User: Which surface of the anti-sigma F factor antagonist from Negativicutes does this nanobody cover?

Target: MNIATFLKRGVLIVRVKGELDMHVADEFRQIVDKALLSSGVKHILFNLEAVNFIDSSGLGVILGRYKKVNATGGKVLVVHIQPQVAQIFELSGLLKIIKLYNSEAEALECL

Starting nanobody: QVQLVESGGGLVQPGRSLRLSCAASGYTGRIFVMAWYRQAPGKQRELVASIFDDGLTNYADSVKGRFTISRDNGKNTVYLQMNSLKPEDTAVYYCNVNILKYWGQGTQVTVSS

Backbone model:
Amino acid sequence: MNIATFLKRGVLIVRVKGELDMHVADEFRQIVDKALLSSGVKHILFNLEAVNFIDSSGLGVILGRYKKVNATGGKVLVVHIQPQVAQIFELSGLLKIIKLYNSEAEALECL
Amino acid sequence: QVQLVESGGGLVQPGRSLRLSCAASGYTGRIFVMAWYRQAPGKQRELVASIFDDGLTNYADSVKGRFTISRDNGKNTVYLQMNSLKPEDTAVYYCNVNILKYWGQGTQVTVSS
């Protein structure tokens, strides 16, 4: 699992590569939380284009960040997920809460 | 080895209520999501409701306002309170936790006048 974080237009961009599962969920959470705290921004954009697998623990981290930033008026955006990942989002009901976008540019335009 | 055991189904008249329960015995990890699904004859299994470990809930549009999902803190048990039942709610209802690859036998709900 590789994670890159950076700021663009007041949004924390989190790009993830590999598998988001129970083995890495705590590390993933810590990295995102540290970047949020140090930057002070309200919005998170998860780019999961290079994520080939996610389980419920990975979903839990994304949902936890949604709840956290939503409480202060921020949004969580997700872009460009692979079909097998989209299936897991659908089965969990997460698609009722978090919208998917085709690109980072498209997601940023909707802020 | 995890076992999913659904219960509480039955035959009821339209407008009545049922409460389903499901135990996920033998699961030893953190449960991030618990959900109820249903499958009517000749149709694909569909999500009815889900509840996350922080209490956030989601519902299919067809059951919003009539069904309530809940979970018991400290137990691997999820419930579905089904009010104002309609004939179109007739299906086998299944639970799952953390979107496991296997399913229990389900519990039949039949709504018929």

Expert: It covers a mostly helical patch, where the target's hydrophobic L63, I88, L91 and I97 lie alongside polar S56 and S92 and positively charged K67 and K96. All structures and binding outcomes here are computed, not measured. Numbering runs sequentially along each chain, without an antibody scheme.

User: What does Y to R at position 59, in the binder's CDR2, do?

Expert: The design comes out behind the start in the prediction. Y59 only grazes the target's K96, and with arginine the binder cannot be placed reliably. A positive charge near that lysine may be unfavorable. The start remains the working design.

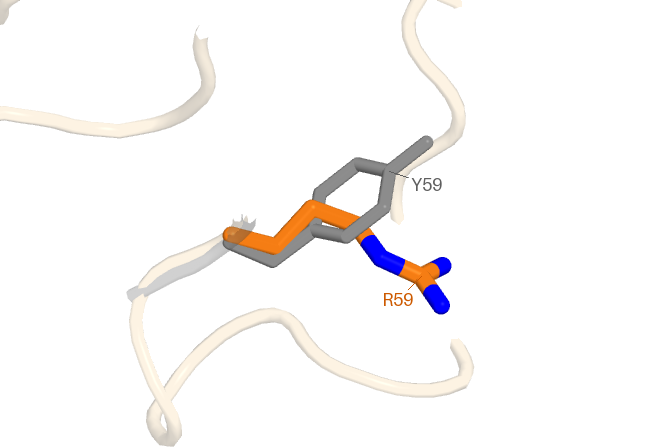
Y to R at position 59 is laid onto the earlier pose, with the old side chain gray and the new orange; target residues, blue in other close-ups, are too distant to draw. Each close-up shows one of several predicted models, with close polar atoms joined by dashes; some don't hold up in repeat predictions, and the text doesn't count them.

User: And N to V at position 98, in CDR3?

Expert: It is a poorer predicted binder and is dropped. N98 rests against the target's S56 and hydrogen-bonds to it. Valine's side chain cannot make that bond, which may be why no dependable binding arrangement emerges.

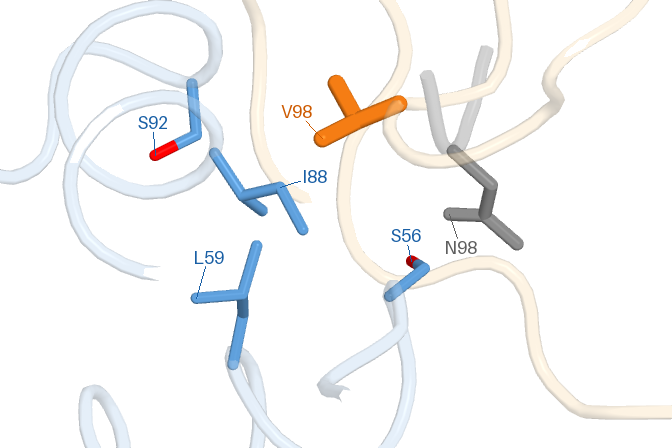
N to V at position 98 is shown with target S56, L59, I88 and S92.

User: What about N to D at position 58, in CDR2?

Expert: This falls behind the start in the prediction. N58 lies against the target's K96, so a negative charge might seem suitable, yet the aspartate design has no clear docking position. The contacts do not explain the loss.

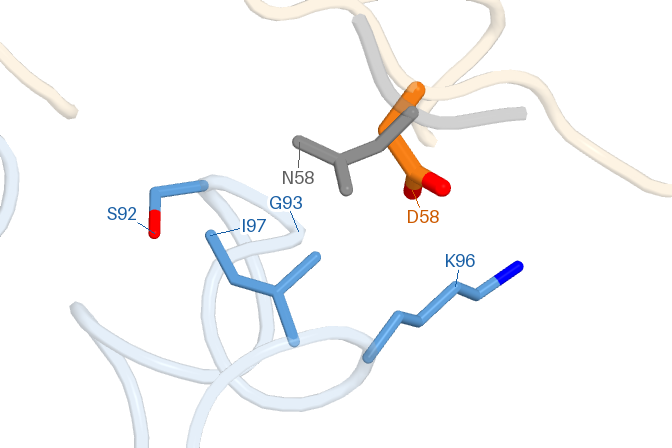
N to D at position 58 appears with target S92, G93, K96 and I97.

User: How does R to F at position 30, in CDR1, fare?

Expert: It gives a poorer predicted binder, so the start stays. The binder's R30 has no consistent contact with the target, and the new design's placement is uncertain, leaving the cause unclear.

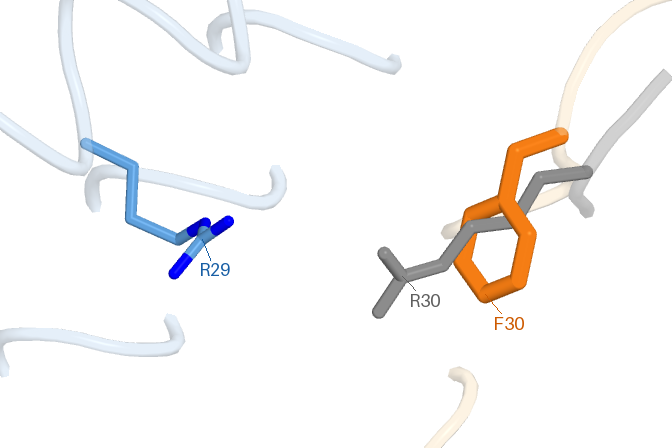
R to F at position 30 is shown with target R29.

User: What happens with N to A at position 58?

Expert: It comes out far ahead in the prediction and becomes the working design. A58 still touches the target's K96 and now meets I97 too. The binder's F52 trades contact with target S92 for L94 and I97, while binder D61 loses its salt bridge to K96. A small nonpolar side chain probably settles beside I97 more easily than asparagine or aspartate, which are costly to strip of water.

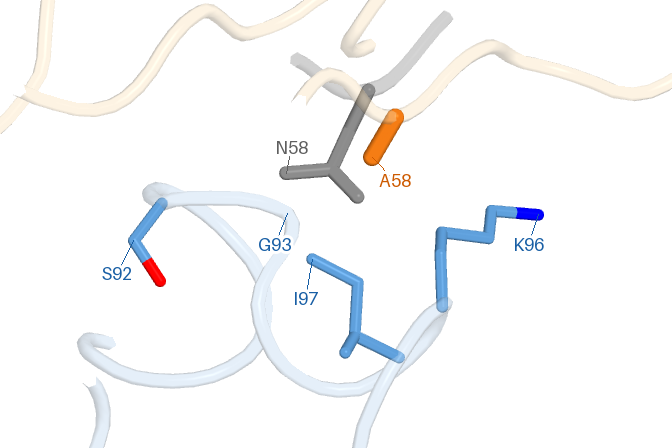
N to A at position 58 appears with target S92, G93, K96 and I97.

User: And F to L at position 52, in CDR2?

Expert: That is a far poorer predicted binder than the working design. F52 nestles against the target's L63, L94 and I97, whereas leucine yields no trustworthy complex. Leucine is hydrophobic too, but may lack the reach and flat surface to fill this site.

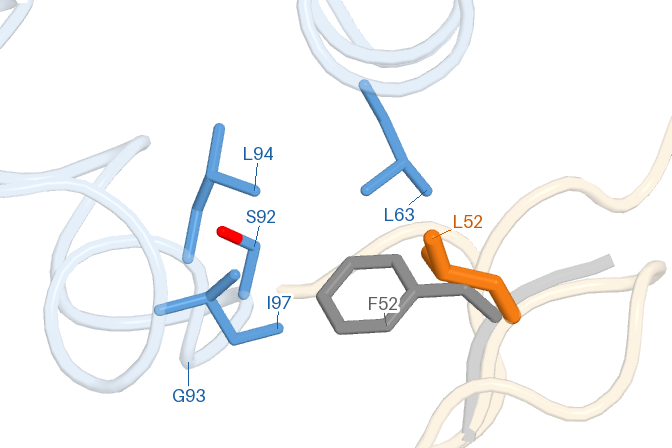
F to L at position 52 is laid onto the earlier pose, with target L63, S92, G93, L94 and I97.

User: What does S to H at position 50, also in CDR2, do?

Expert: The prediction puts it far behind, so serine stays. S50 hydrogen-bonds to the backbone of target S92. With histidine the binder finds no settled position, perhaps because the ring is too bulky for so close an approach.

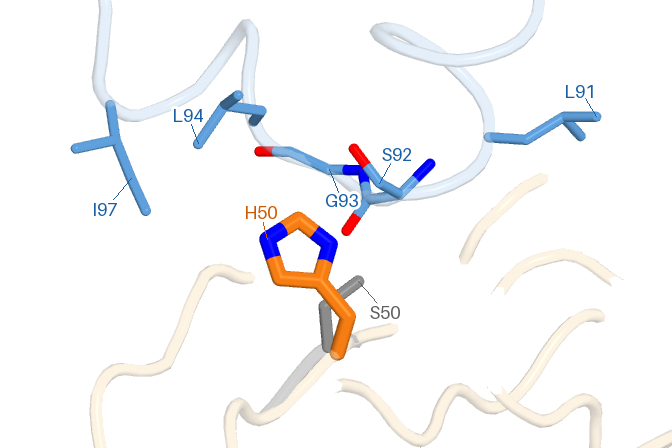
S to H at position 50 is laid onto the earlier pose, with target L91, S92, G93, L94 and I97.

User: How about F to V at position 32, in CDR1?

Expert: It is a far better predicted binder, and V32 joins A58 in the working design. F32 lies against the target's S56, S57 and G60; valine keeps S56 and G60. Elsewhere, binder F52 regains target S92, binder L56 meets L63, and A58 reaches G93, although binder D54 loses its salt bridge to K67. Glycine leaves the helix backbone exposed, and a compact side chain there plausibly lets the rest of the binder sit closer.

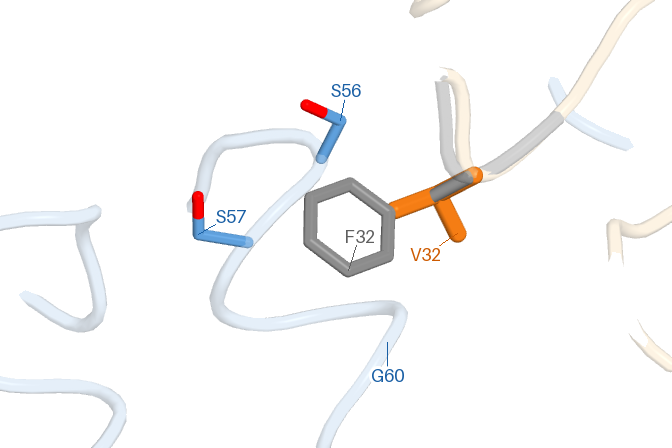
F to V at position 32 is shown with target S56, S57 and G60.

User: And N to D at position 98?

Expert: It lands far behind in the prediction and is set aside. N98 hydrogen-bonds to target S56, while the aspartate design cannot be positioned with confidence. The shapes are similar, so the likely problem is the added charge or the loss of the amide's hydrogen-bond donor.

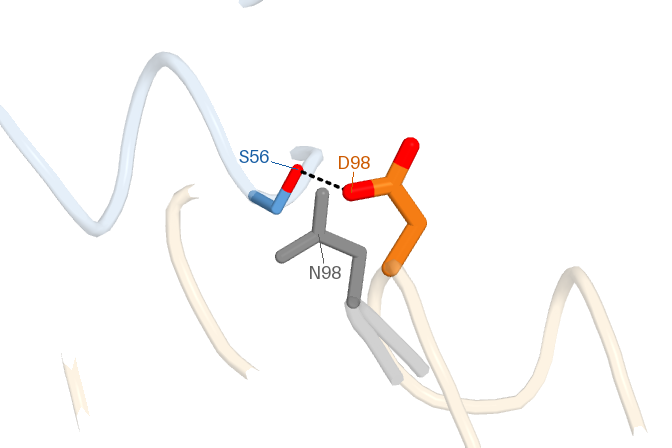
N to D at position 98 appears with target S56.

User: What about Y to T at position 59?

Expert: The prediction is about level, and the working design keeps tyrosine. Either residue only brushes the target's K96, suggesting that the ring contributes little to the interface.

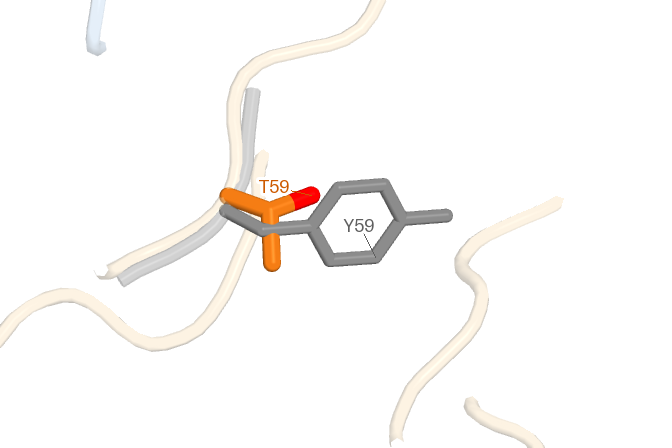
Y to T at position 59 is shown with no target residue near enough to draw.

User: How does D to S at position 54, in CDR2, fare?

Expert: It comes out ahead in the prediction, and S54 is carried forward. In the preceding design D54 leans on the target's K67 without a salt bridge; S54 makes a backbone hydrogen bond to that lysine. Binder F52 loses contact with target L94. A small neutral residue may let the loop adopt a better hydrogen-bonding geometry.

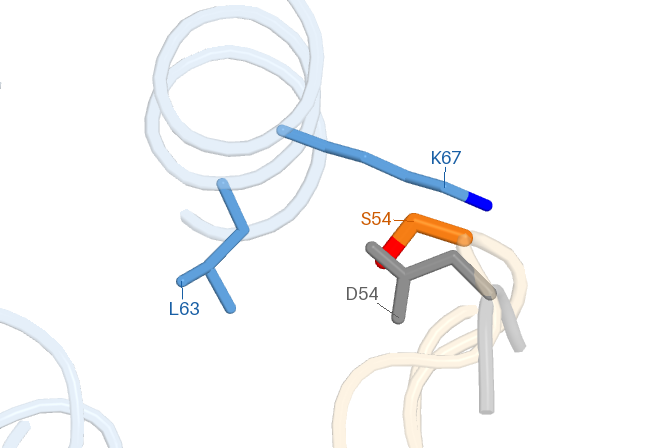
D to S at position 54 appears with target L63 and K67.

User: What happens with V to L at position 32?

Expert: The result is a far poorer predicted binder, so valine stays. In the working design V32 touches target S56, and leucine reaches S57 as well. The salt bridge from binder D61 to K96 returns, but binder N98 loses its hydrogen bond to S56. Since phenylalanine also trails valine, extra bulk here probably disturbs the fit.

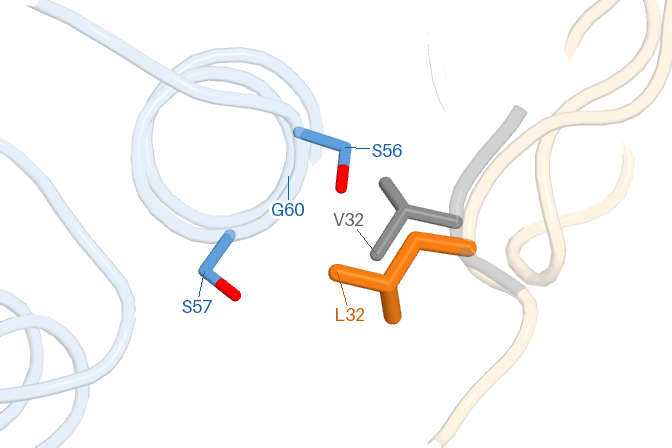
V to L at position 32 is shown with target S56, S57 and G60.

User: And F to L at position 52, on this working design?

Expert: Again it falls far behind in the prediction. F52 now contacts the target's L63, S92 and I97, and the leucine design has no reliable placement. The same result in both backgrounds suggests that the ring's size and shape matter.

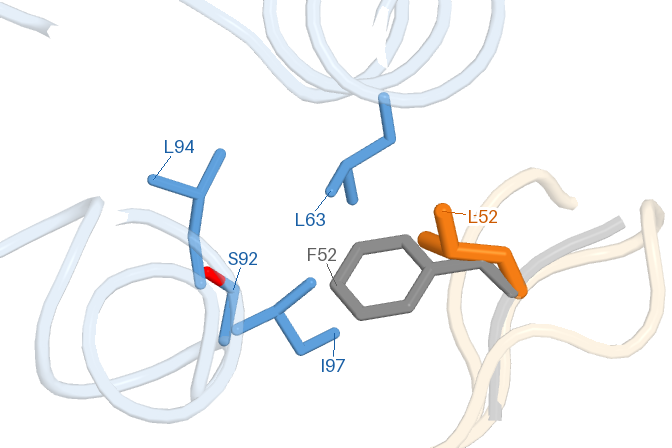
F to L at position 52 is laid onto the earlier pose, with target L63, S92, L94 and I97.

User: What does N to H at position 98 do?

Expert: It makes a far poorer predicted binder and is not kept. Histidine merely skims target S56, losing asparagine's hydrogen bond. Binder F52 lets go of S92 and binder I99 of L91, while binder L100 picks up L91 and D61 pairs with K96. Valine, aspartate and histidine all lose here, which points to a specific need for the small neutral amide.

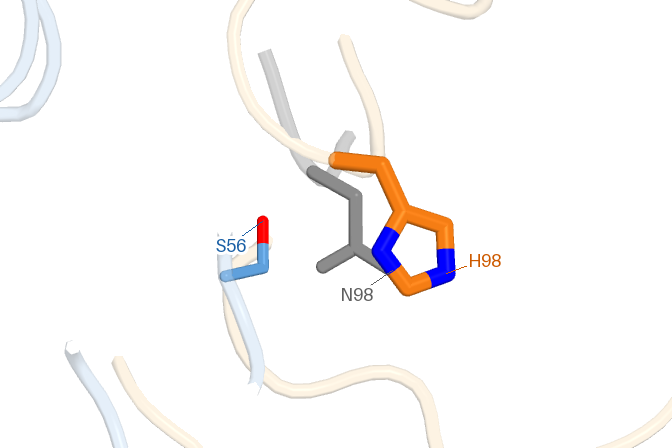
N to H at position 98 appears with target S56.

User: How about S to N at position 50?

Expert: This comes out far behind in the prediction. Asparagine preserves the hydrogen bond to the backbone of target S92, but binder F52 loses I97 and A58 loses G93. As with histidine, the larger side chain may hold the surfaces apart, so the bond alone seems insufficient.

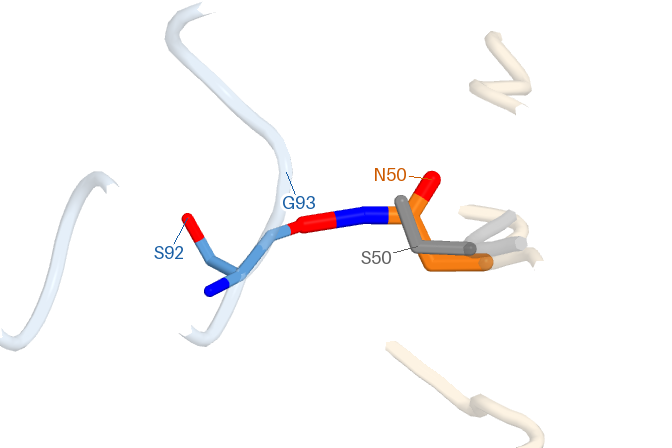
S to N at position 50 is shown with target S92 and G93.

User: And Y to T at position 59, on this working design?

Expert: Predicted binding is essentially unchanged, so Y59 stays. Threonine, like tyrosine, makes only glancing contact with the target's K96.

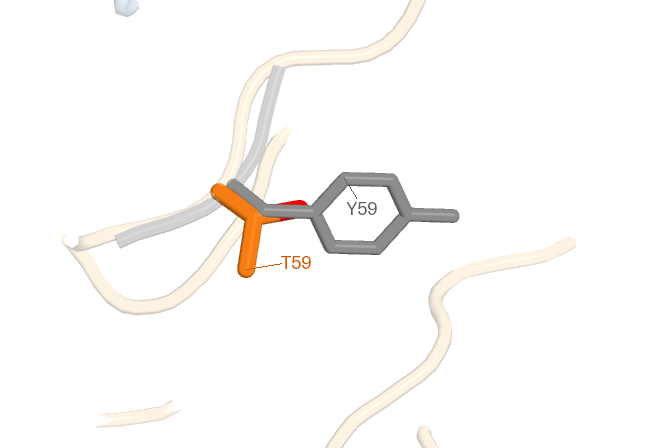
Y to T at position 59 appears with no target residue close enough to draw.

User: Which design is best overall, and what does this target want from a binder?

Expert: The best combines F to V at position 32, D to S at position 54 and N to A at position 58. It is a far better predicted binder than the start, with a confidently modelled interface.

Final nanobody: QVQLVESGGGLVQPGRSLRLSCAASGYTGRIVVMAWYRQAPGKQRELVASIFDSGLTAYADSVKGRFTISRDNGKNTVYLQMNSLKPEDTAVYYCNVNILKYWGQGTQVTVSS

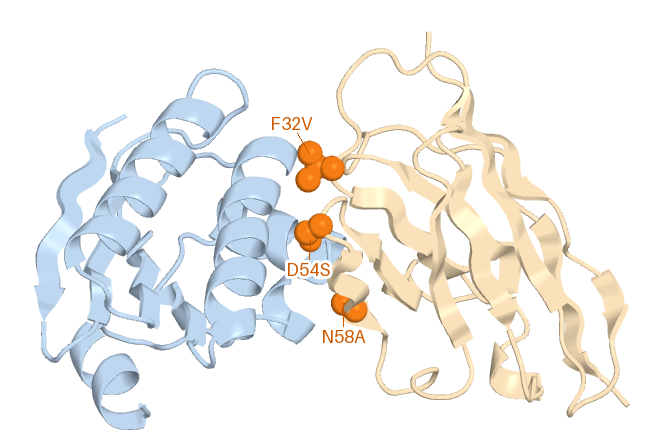
The whole final complex shows the target in pale blue, the binder in pale orange and the side chains that differ from the start as orange spheres.

The predictions favor close hydrophobic packing around an aromatic F52, which meets the target's L63, S92 and I97. Binder L56 covers target L63 and Y66, and binder I99 covers I88, L91 and S92, though no substitution tests either position.

Hydrogen bonds complete the interface: the amide of binder N98 to target S56, the small S50 to the S92 backbone, the untested framework Y37 to the L91 backbone, and a backbone bond from neutral S54 to K67. Compact nonpolar residues are favored at binder position 32, against target S56, and at 58, against G93, K96 and I97.

The predictions disfavor extra bulk at binder positions 32 and 50, leucine at 52, aspartate at 58, arginine at 59, phenylalanine at 30 and every replacement tried for N98. A snug fit appears to count for more than salt bridges to the target's lysines.